# Designing a nanobody against a HicA toxin

Our target is a HicA family toxin from Burkholderia cepacia, part of a type II toxin-antitoxin system.

The target sequence: MKTKHARTLSAIYTKPTLGGIVFADIEALVVALGGSIHEGAGSRIAFELNGTRRYLHRPHPGKEAKRYQVEDVRDWFNEMGIKP

The starting nanobody: QVQLQESGGGLVQAGGSLRLTCALSERISDNYILGWFRQPPGKEREFVASLALEVGYTHYTDSVKGRFTISRDNAENTLYLQMNSLKTEDTAVYYCAAKRPSRYGGFWEGLYWGQGTQVTVSS

Predicted starting complex, target first:
């Protein structure tokens, strides 16, 4: 795994949940895992990977994922066995 | 522009093993997703396994978990599928595939495909 993606994955699993993770870095990690990003209305997006989806809002303004979004992605990755 | 060529198919008894090889015509970026699909007789092509090169993540369809292993030799520009504990249900034409990651693309849309190699598992 490339160092940037390894850092993002590790950060997603850090407890207590971090507030400084750049949302676009989570998107890039999902794509690098073989997933897709689906745009919806407004800030709505869906991550798709392994035939499952997670629905999120891209942050605006700002770039950082909300802690609850990081926790949701962590839970989703854990269900698929994607761990640091 | 990448061309894929499968080899290693053949006739094997149930419980046996085969290793499929997919030669890629050129070196590819490490952000590619590589995979194997199969088409059983009279059925649609179905997903078998994938390898996301950049992150080293593998995914398998449930029916092959624990029996099949996808792997890559970067130096030889080659993708493998090791198939162990073969069952008659594994009989199919096997295809390798390569996809550049697409932020907004559908799952295997924009794939490069090989011509396929026949695997026949006899009881």
């Amino acid at each position: 795994m490339k160092t940037k993606h390894a850092r993002t994955l590790s950060a997603i699993y850090t407890k207590p949940t971090l507030g400084g993770i750049v949302f676009a870095d989570i998107e890039a990690l999902v794509v690098a895992l073989g997933g897709s990003i689906h745009e919806g209305a407004g800030s709505r997006i869906a991550f798709e990977l392994n035939g499952t989806r997670r629905y999120l809002h891209r942050p605006h303004p700002g770039k950082e994922a909300k802690r609850y979004q990081v926790e949701d992605v962590r839970d989703w990755f854990n269900e698929m066995g994607i761990k640091p | 522009q990448v061309q894929l060529q499968e080899s290693g198919g053949g006739l094997v008894q149930a419980g046996g093993s085969l290793r499929l090889t997919c030669a890629l015509s050129e070196r590819i970026s490490d952000n590619y997703i590589l995979g194997w699909f199969r088409q059983p007789p009279g059925k649609e092509r179905e997903f078998v396994a994938s390898l996301a090169l950049e992150v080293g993540y593998t995914h398998y369809t449930d029916s092959v978990k624990g029996r099949f292993t996808i792997s890559r030799d970067n130096a030889e520009n080659t993708l493998y599928l090791q198939m162990n504990s073969l069952k008659t249900e594994d009989t199919a034409v096997y295809y390798c595939a390569a996809k550049r990651p697409s932020r907004y693309g559908g799952f295997w849309e924009g794939l490069y495909w090989g011509q396929g190699t026949q695997v026949t598992v006899s009881s």

The site on the target includes a helical stretch from E27 to L33, the G34 and G35 loop, and a strand carrying S36, I37 and E39. Around these lie M1, K2, H5, N50, R58, M80 and I82. We number each chain sequentially, without an antibody numbering scheme.

Every structure and outcome here is computed, and none is confirmed by experiment. Each mutant is built from the best design so far, which we call the parent, and mutations are always in the binder.

## 1. V55R+Y57L

We begin in CDR2. V55 nestles among target M1, H5, A32 and L33, while Y57 lies against L33 and I82 and hydrogen-bonds to N50.

Against the parent, predicted binding gives a large advantage to the parent. The mutant cannot be placed reliably. A charge in a mostly nonpolar spot and the loss of an aromatic ring are both plausible causes.

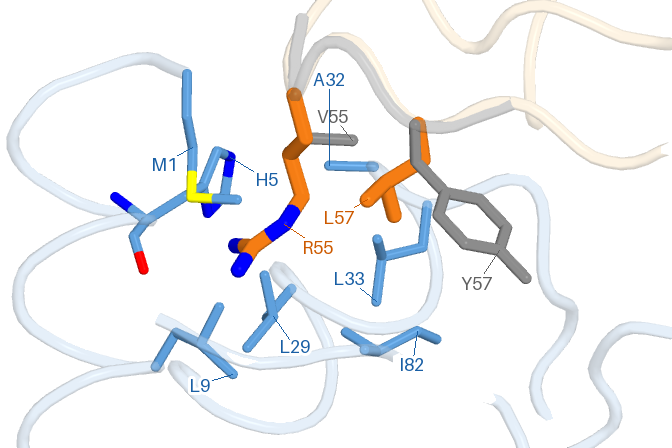
V55R+Y57L overlaid on the parent's pose near target H5, L33 and I82, with old side chains gray, new ones orange and target residues blue. Each close-up shows one of several predicted models, with close polar atoms joined by dashes; the text goes by what most predictions agree on, which may be fewer bonds.

## 2. E54M+R103Y

E54 touches target K2 and H5, hydrogen-bonding to H5 and, backbone to backbone, to K2. In CDR3, R103 forms a salt bridge with target E27 and a backbone hydrogen bond with I37.

In summary, the predicted direction for binding is downward. M54 keeps the backbone bond and reaches A32, but loses the bond to H5. Y103 rests on V31 and I37 without either of arginine's polar links. Nonpolar contact seems a poor trade here.

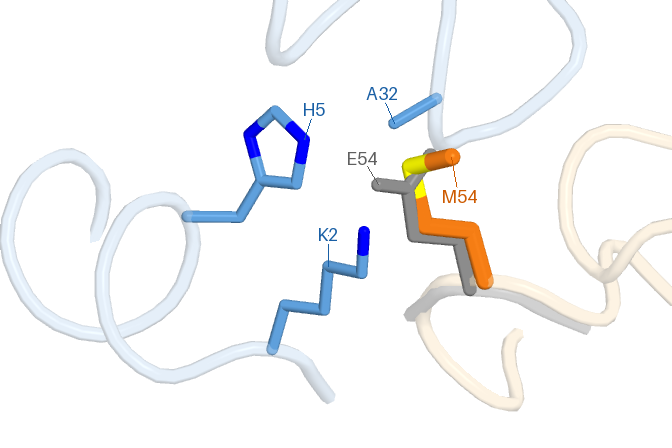
E54M beside target K2, H5 and A32.

## 3. A52H+Y104E

A52, in CDR2, sits against target L33, and Y104, in CDR3, against target E39.

Here is the prediction: binding is far down. No dependable complex emerges. Histidine may be too large for alanine's space, and glutamate may be repelled by E39.

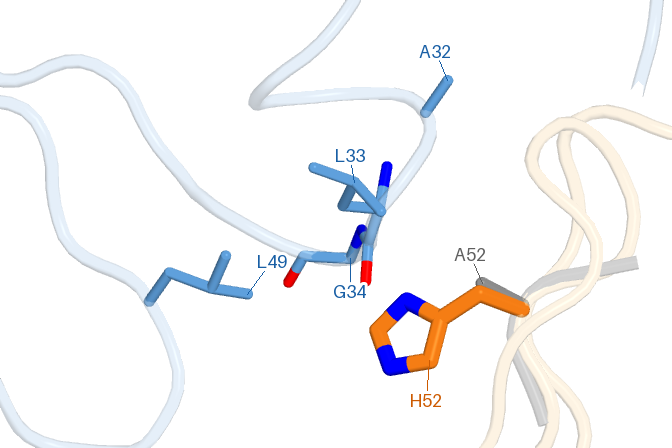
A52H overlaid on the parent's pose, near target L33, G34 and L49.

## 4. K99R+Y104D

Both positions are in CDR3. K99 has no regular partner on the target, and Y104 lies against target E39.

If the binder takes on this pair, its engagement is predicted to be enhanced. R99 hydrogen-bonds to the backbone of target G34, while D104 only grazes I37. Arginine's longer reach may explain the gain, though we cannot separate the two mutations. This becomes our parent.

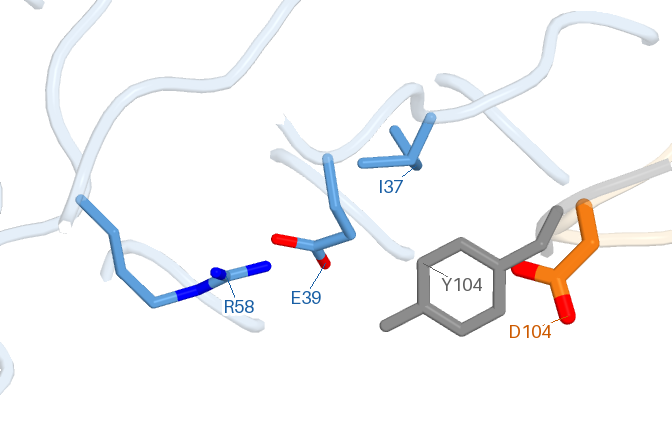
Y104D with target I37, E39 and R58.

## 5. R99Y+S102T

R99 now holds that bond to target G34. Nearby, S102 brushes target V31, G35 and S36.

In the predicted comparison, the parent wins by a wide margin, and the mutant's position is uncertain. Tyrosine may be unable to reproduce arginine's bond, or threonine's extra methyl may crowd the loop.

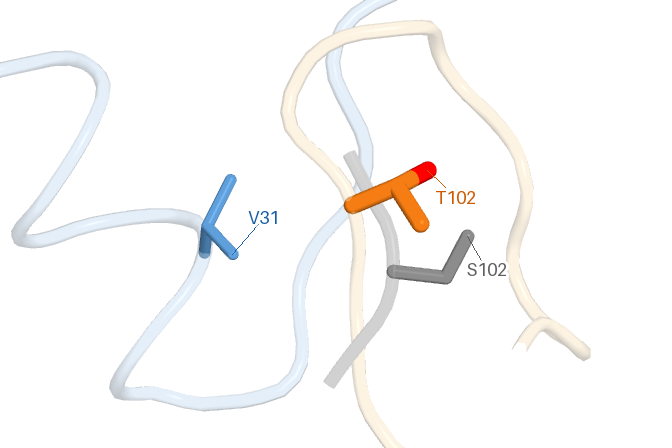
S102T next to target V31.

## 6. I33F+G106L

I33, in CDR1, rests on target G34. G106, in CDR3, makes no lasting contact.

The computed direction for binding is steeply downward, with no trustworthy arrangement to inspect. Phenylalanine could be too bulky against the target backbone, and replacing glycine could restrict how CDR3 bends.

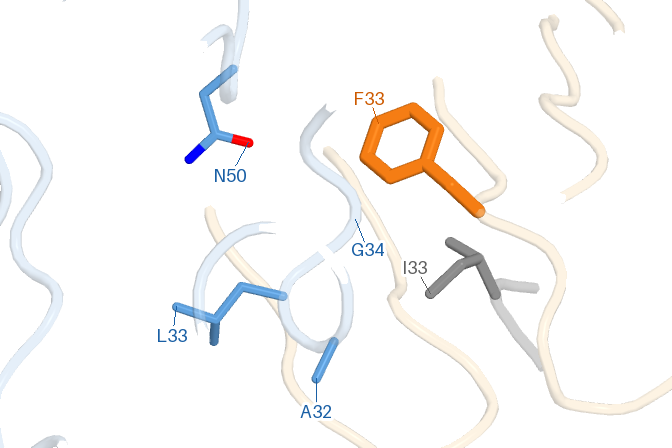
I33F near target A32, L33, G34 and N50.

## 7. V55I+Y57F

These are small chemical steps. V55, among target M1, H5, A32 and L33, gains a carbon. Y57, which meets L33, I82 and N50, loses its hydroxyl.

The call: predicted binding is sharply down. The mutant finds no convincing placement, which suggests that the fit at 55, the hydroxyl at 57, or both, leave little latitude.

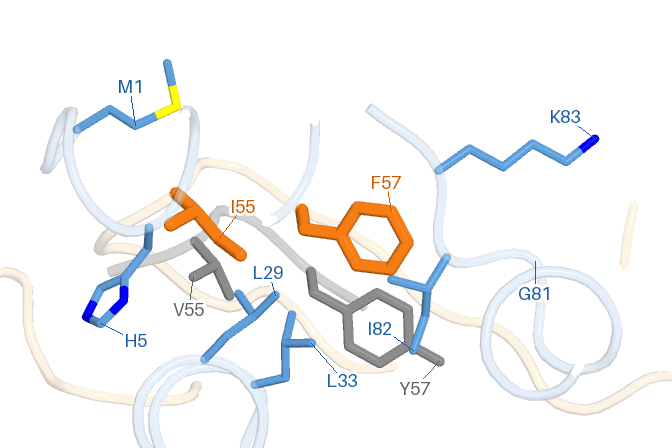
V55I+Y57F with target M1, H5, L33 and I82.

## 8. E54F+H59N

E54 is hydrogen-bonded to target K2 and H5. Further along CDR2, H59 leans on target N50.

With these mutations, engagement is expected to be severely impaired. The binding geometry is unresolved, but phenylalanine cannot make glutamate's side-chain hydrogen bonds, and asparagine offers less surface than histidine.

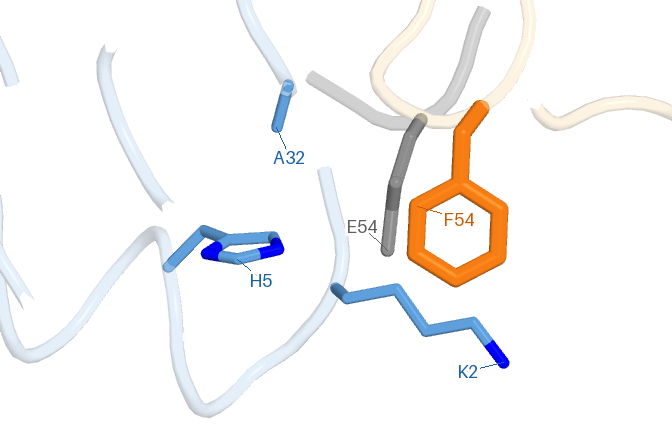
E54F near target K2, H5 and A32.

## 9. E54L+S102P

Again we change E54, the partner of target K2 and H5, now with S102, which skims V31, G35 and S36.

Set against the parent, the mutant is at a large predicted disadvantage and has no reliable docked structure. Another nonpolar residue at 54 may cost the bond to H5, though proline could also distort CDR3.

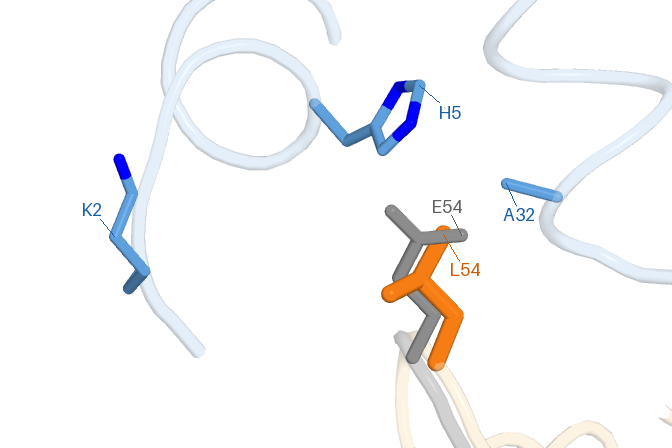
E54L with target K2, H5 and A32.

## 10. P101A+L111F

In CDR3, P101 lies against target V31, while L111 has no consistent contact.

In summary, predicted binding moves upward. A101 still meets V31, and F111 still has no steady partner, so the contacts do not explain the gain. Perhaps the loop settles more easily. We carry both mutations forward.

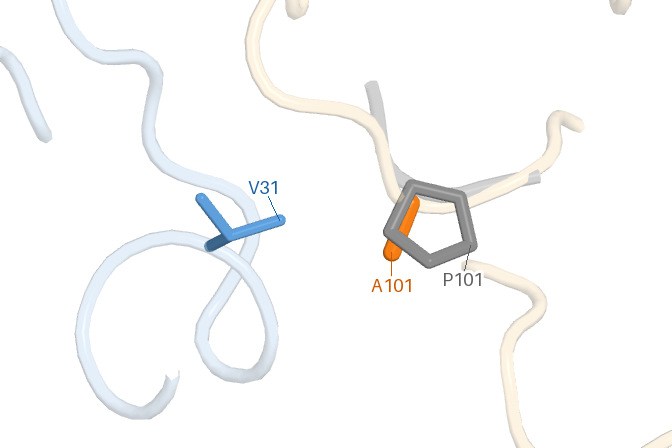
P101A beside target V31.

## 11. V55F+H59S

V55 fills the space by target M1, H5, A32 and L33, and H59 touches N50.

Here the prediction is that binding is far down. We get no credible complex. Phenylalanine may overfill valine's space, while serine may be too short to reach N50.

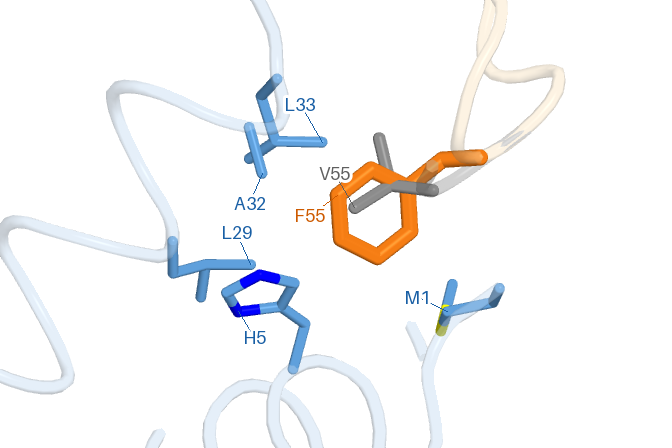
V55F among target M1, H5, L29, A32 and L33.

## 12. D30P+Y57R

D30, in CDR1, has no stable contact with the target. Y57 covers target L33 and I82 and bonds to N50.

If the binder adopts these, modelled engagement is greatly impaired, and its placement becomes doubtful. Arginine would bring a charge to a hydrophobic patch, and proline might reshape CDR1.

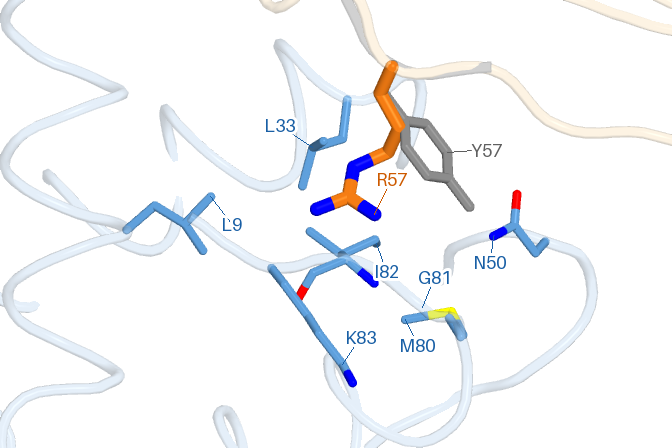
Y57R overlaid on the parent's pose, near target L33, N50, M80 and I82.

## 13. Y57L+R99H

Each original residue supplies a hydrogen bond: Y57 to target N50, alongside its contact with L33 and I82, and R99 to the G34 backbone.

Mutant versus parent: a large predicted advantage to the parent. No clear binding mode appears. Leucine cannot make the first bond, and histidine may fall short of the second.

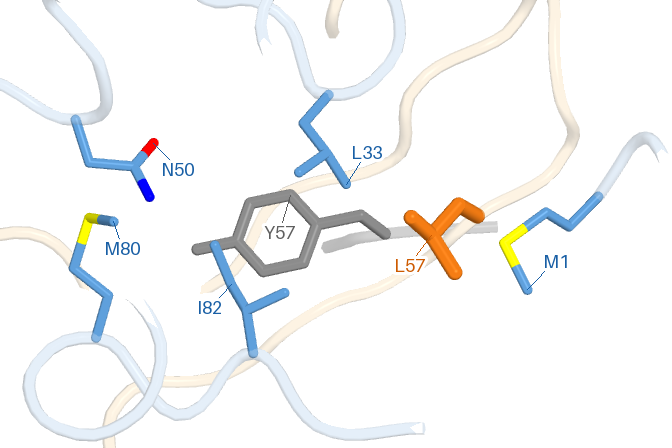
Y57L with target L33, N50 and I82.

## 14. Y57S+H59Q

Y57 and H59 both meet target N50, and Y57 also spans L33 and I82.

The predicted direction is strongly downward. S57 has only a glancing touch on L33 and I82, while Q59 bonds to N50 and reaches I82. Binder V55 shifts from target H5 to L29, binder R99 lies closer against G34, and binder G105 gains a backbone bond to S36. These additions apparently do not replace the tyrosine.

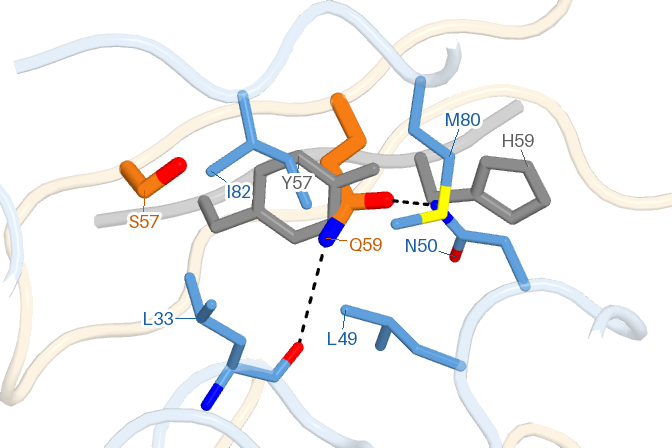
Y57S+H59Q near target L33, N50 and I82.

## 15. I28V+W108G

Neither I28, in CDR1, nor W108, in CDR3, touches the target consistently.

Here is the call: computed binding is up. The smaller replacements make no regular contact either, so the interface offers no explanation. An indirect effect on loop shape is possible. This mutant is the new parent.

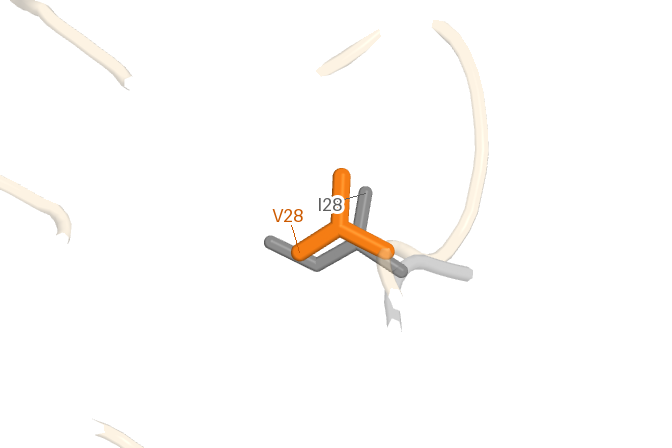
I28V, with no target residue close enough to be drawn.

## 16. V55F+S102A

V55 still sits among target M1, H5, A32 and L33, and S102 lightly touches V31, G35 and S36.

With this pair, engagement is predicted to be heavily impaired, and the complex is poorly defined. V55F has now lost with two different partners, which points toward crowding at 55 without isolating it.

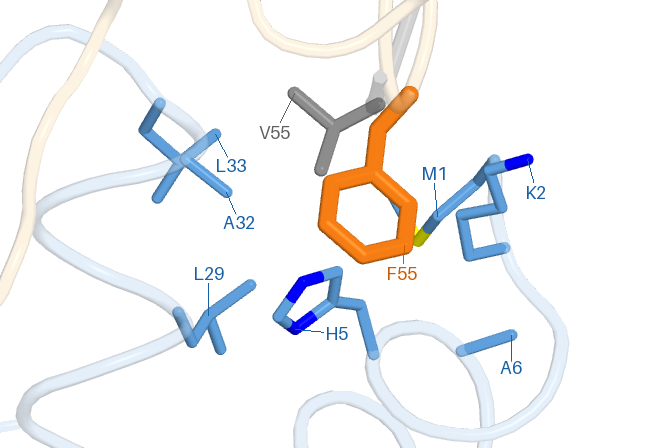
V55F overlaid on the parent's pose, near target M1, H5, A32 and L33.

## 17. V55I+S102R

We take the same positions: V55 by target M1, H5, A32 and L33, and S102 at the edge of V31, G35 and S36.

The predicted advantage goes to the parent, and it is large. I55 loses M1, while R102 makes only serine's faint contacts. Binder R103, G105 and F107 pick up target V31, S36 and N50, respectively. Even slightly more bulk at 55 may disturb the fit, although R102 could share the blame.

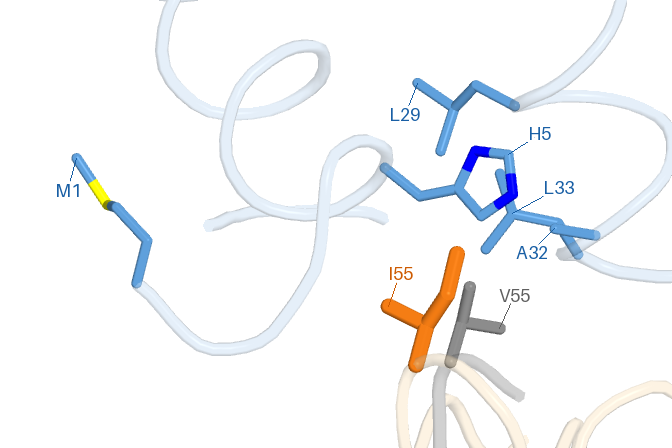
V55I among target M1, H5, A32 and L33.

## 18. R99H+R103N

R99 bonds to the target's G34 backbone. In this parent, R103 forms salt bridges with both E27 and E39, and meets I37 through its side chain and a backbone bond, despite the target's positive R58 nearby.

In summary, expected binding heads far downward. The mutant has no reliable placement. Neutral asparagine cannot form those salt bridges, and histidine may miss G34.

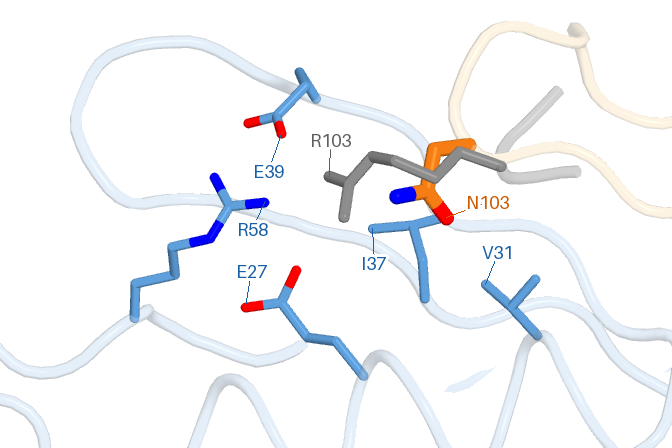
R103N with target E27, I37, E39 and R58.

## 19. V55M+Y57H

V55 touches target M1, H5, A32 and L33. Y57 contacts L33 and I82 and bonds to N50.

The prediction: binding is far down. H57 keeps tyrosine's partners, including the hydrogen bond. M55 exchanges M1 for L29, and binder E54 loses its contact and backbone bond with target K2. The longer side chain may push CDR2 away from the target's N-terminus.

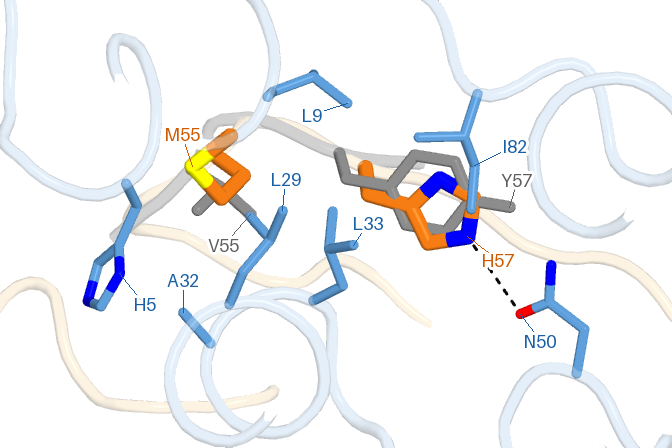
V55M+Y57H near target H5, L29, L33, N50 and I82.

## What this target wants

The best design is mutant 15, carrying I28V+K99R+P101A+Y104D+W108G+L111F. It is predicted to bind far better than the start, with a confidently modelled interface.

Its sequence: QVQLQESGGGLVQAGGSLRLTCALSERVSDNYILGWFRQPPGKEREFVASLALEVGYTHYTDSVKGRFTISRDNAENTLYLQMNSLKTEDTAVYYCAARRASRDGGFGEGFYWGQGTQVTVSS

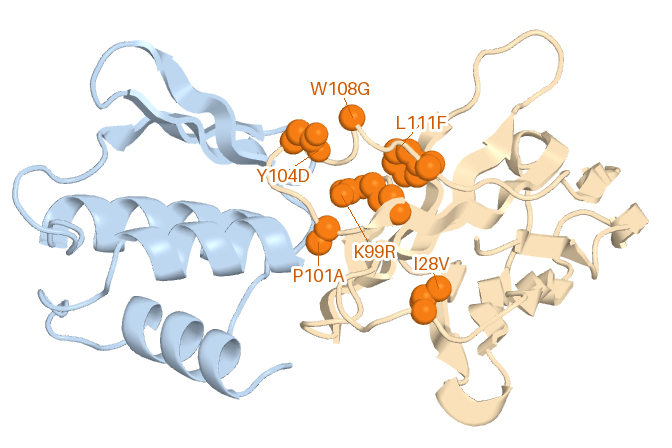
The final complex, with the target pale blue, the binder pale orange and side chains that differ from the start as orange spheres.

Mutations always came in pairs, so advice on any single position is an inference.

In CDR2, the predictions favor the original residues. They prefer small A52 and compact V55 against target L33, and Y57 with a ring for L33 and I82 and a hydrogen bond for N50. They also keep polar E54 beside target K2 and H5, and H59 beside N50. Every mutant that altered this loop scored below its parent.

Around target G34, they favor I33 for nonpolar contact and R99 for a hydrogen bond to the backbone. In the rest of CDR3, they favor small A101 against target V31, serine at 102, and positively charged R103 between target E27 and E39, with its backbone paired to I37.

What they disfavor is added bulk at binder positions 33, 52 and 55, nonpolar residues at 54, and replacing Y57 or either interface arginine. The predicted gains come from pairs that leave CDR2 intact and adjust CDR3, often at positions that hardly meet the target.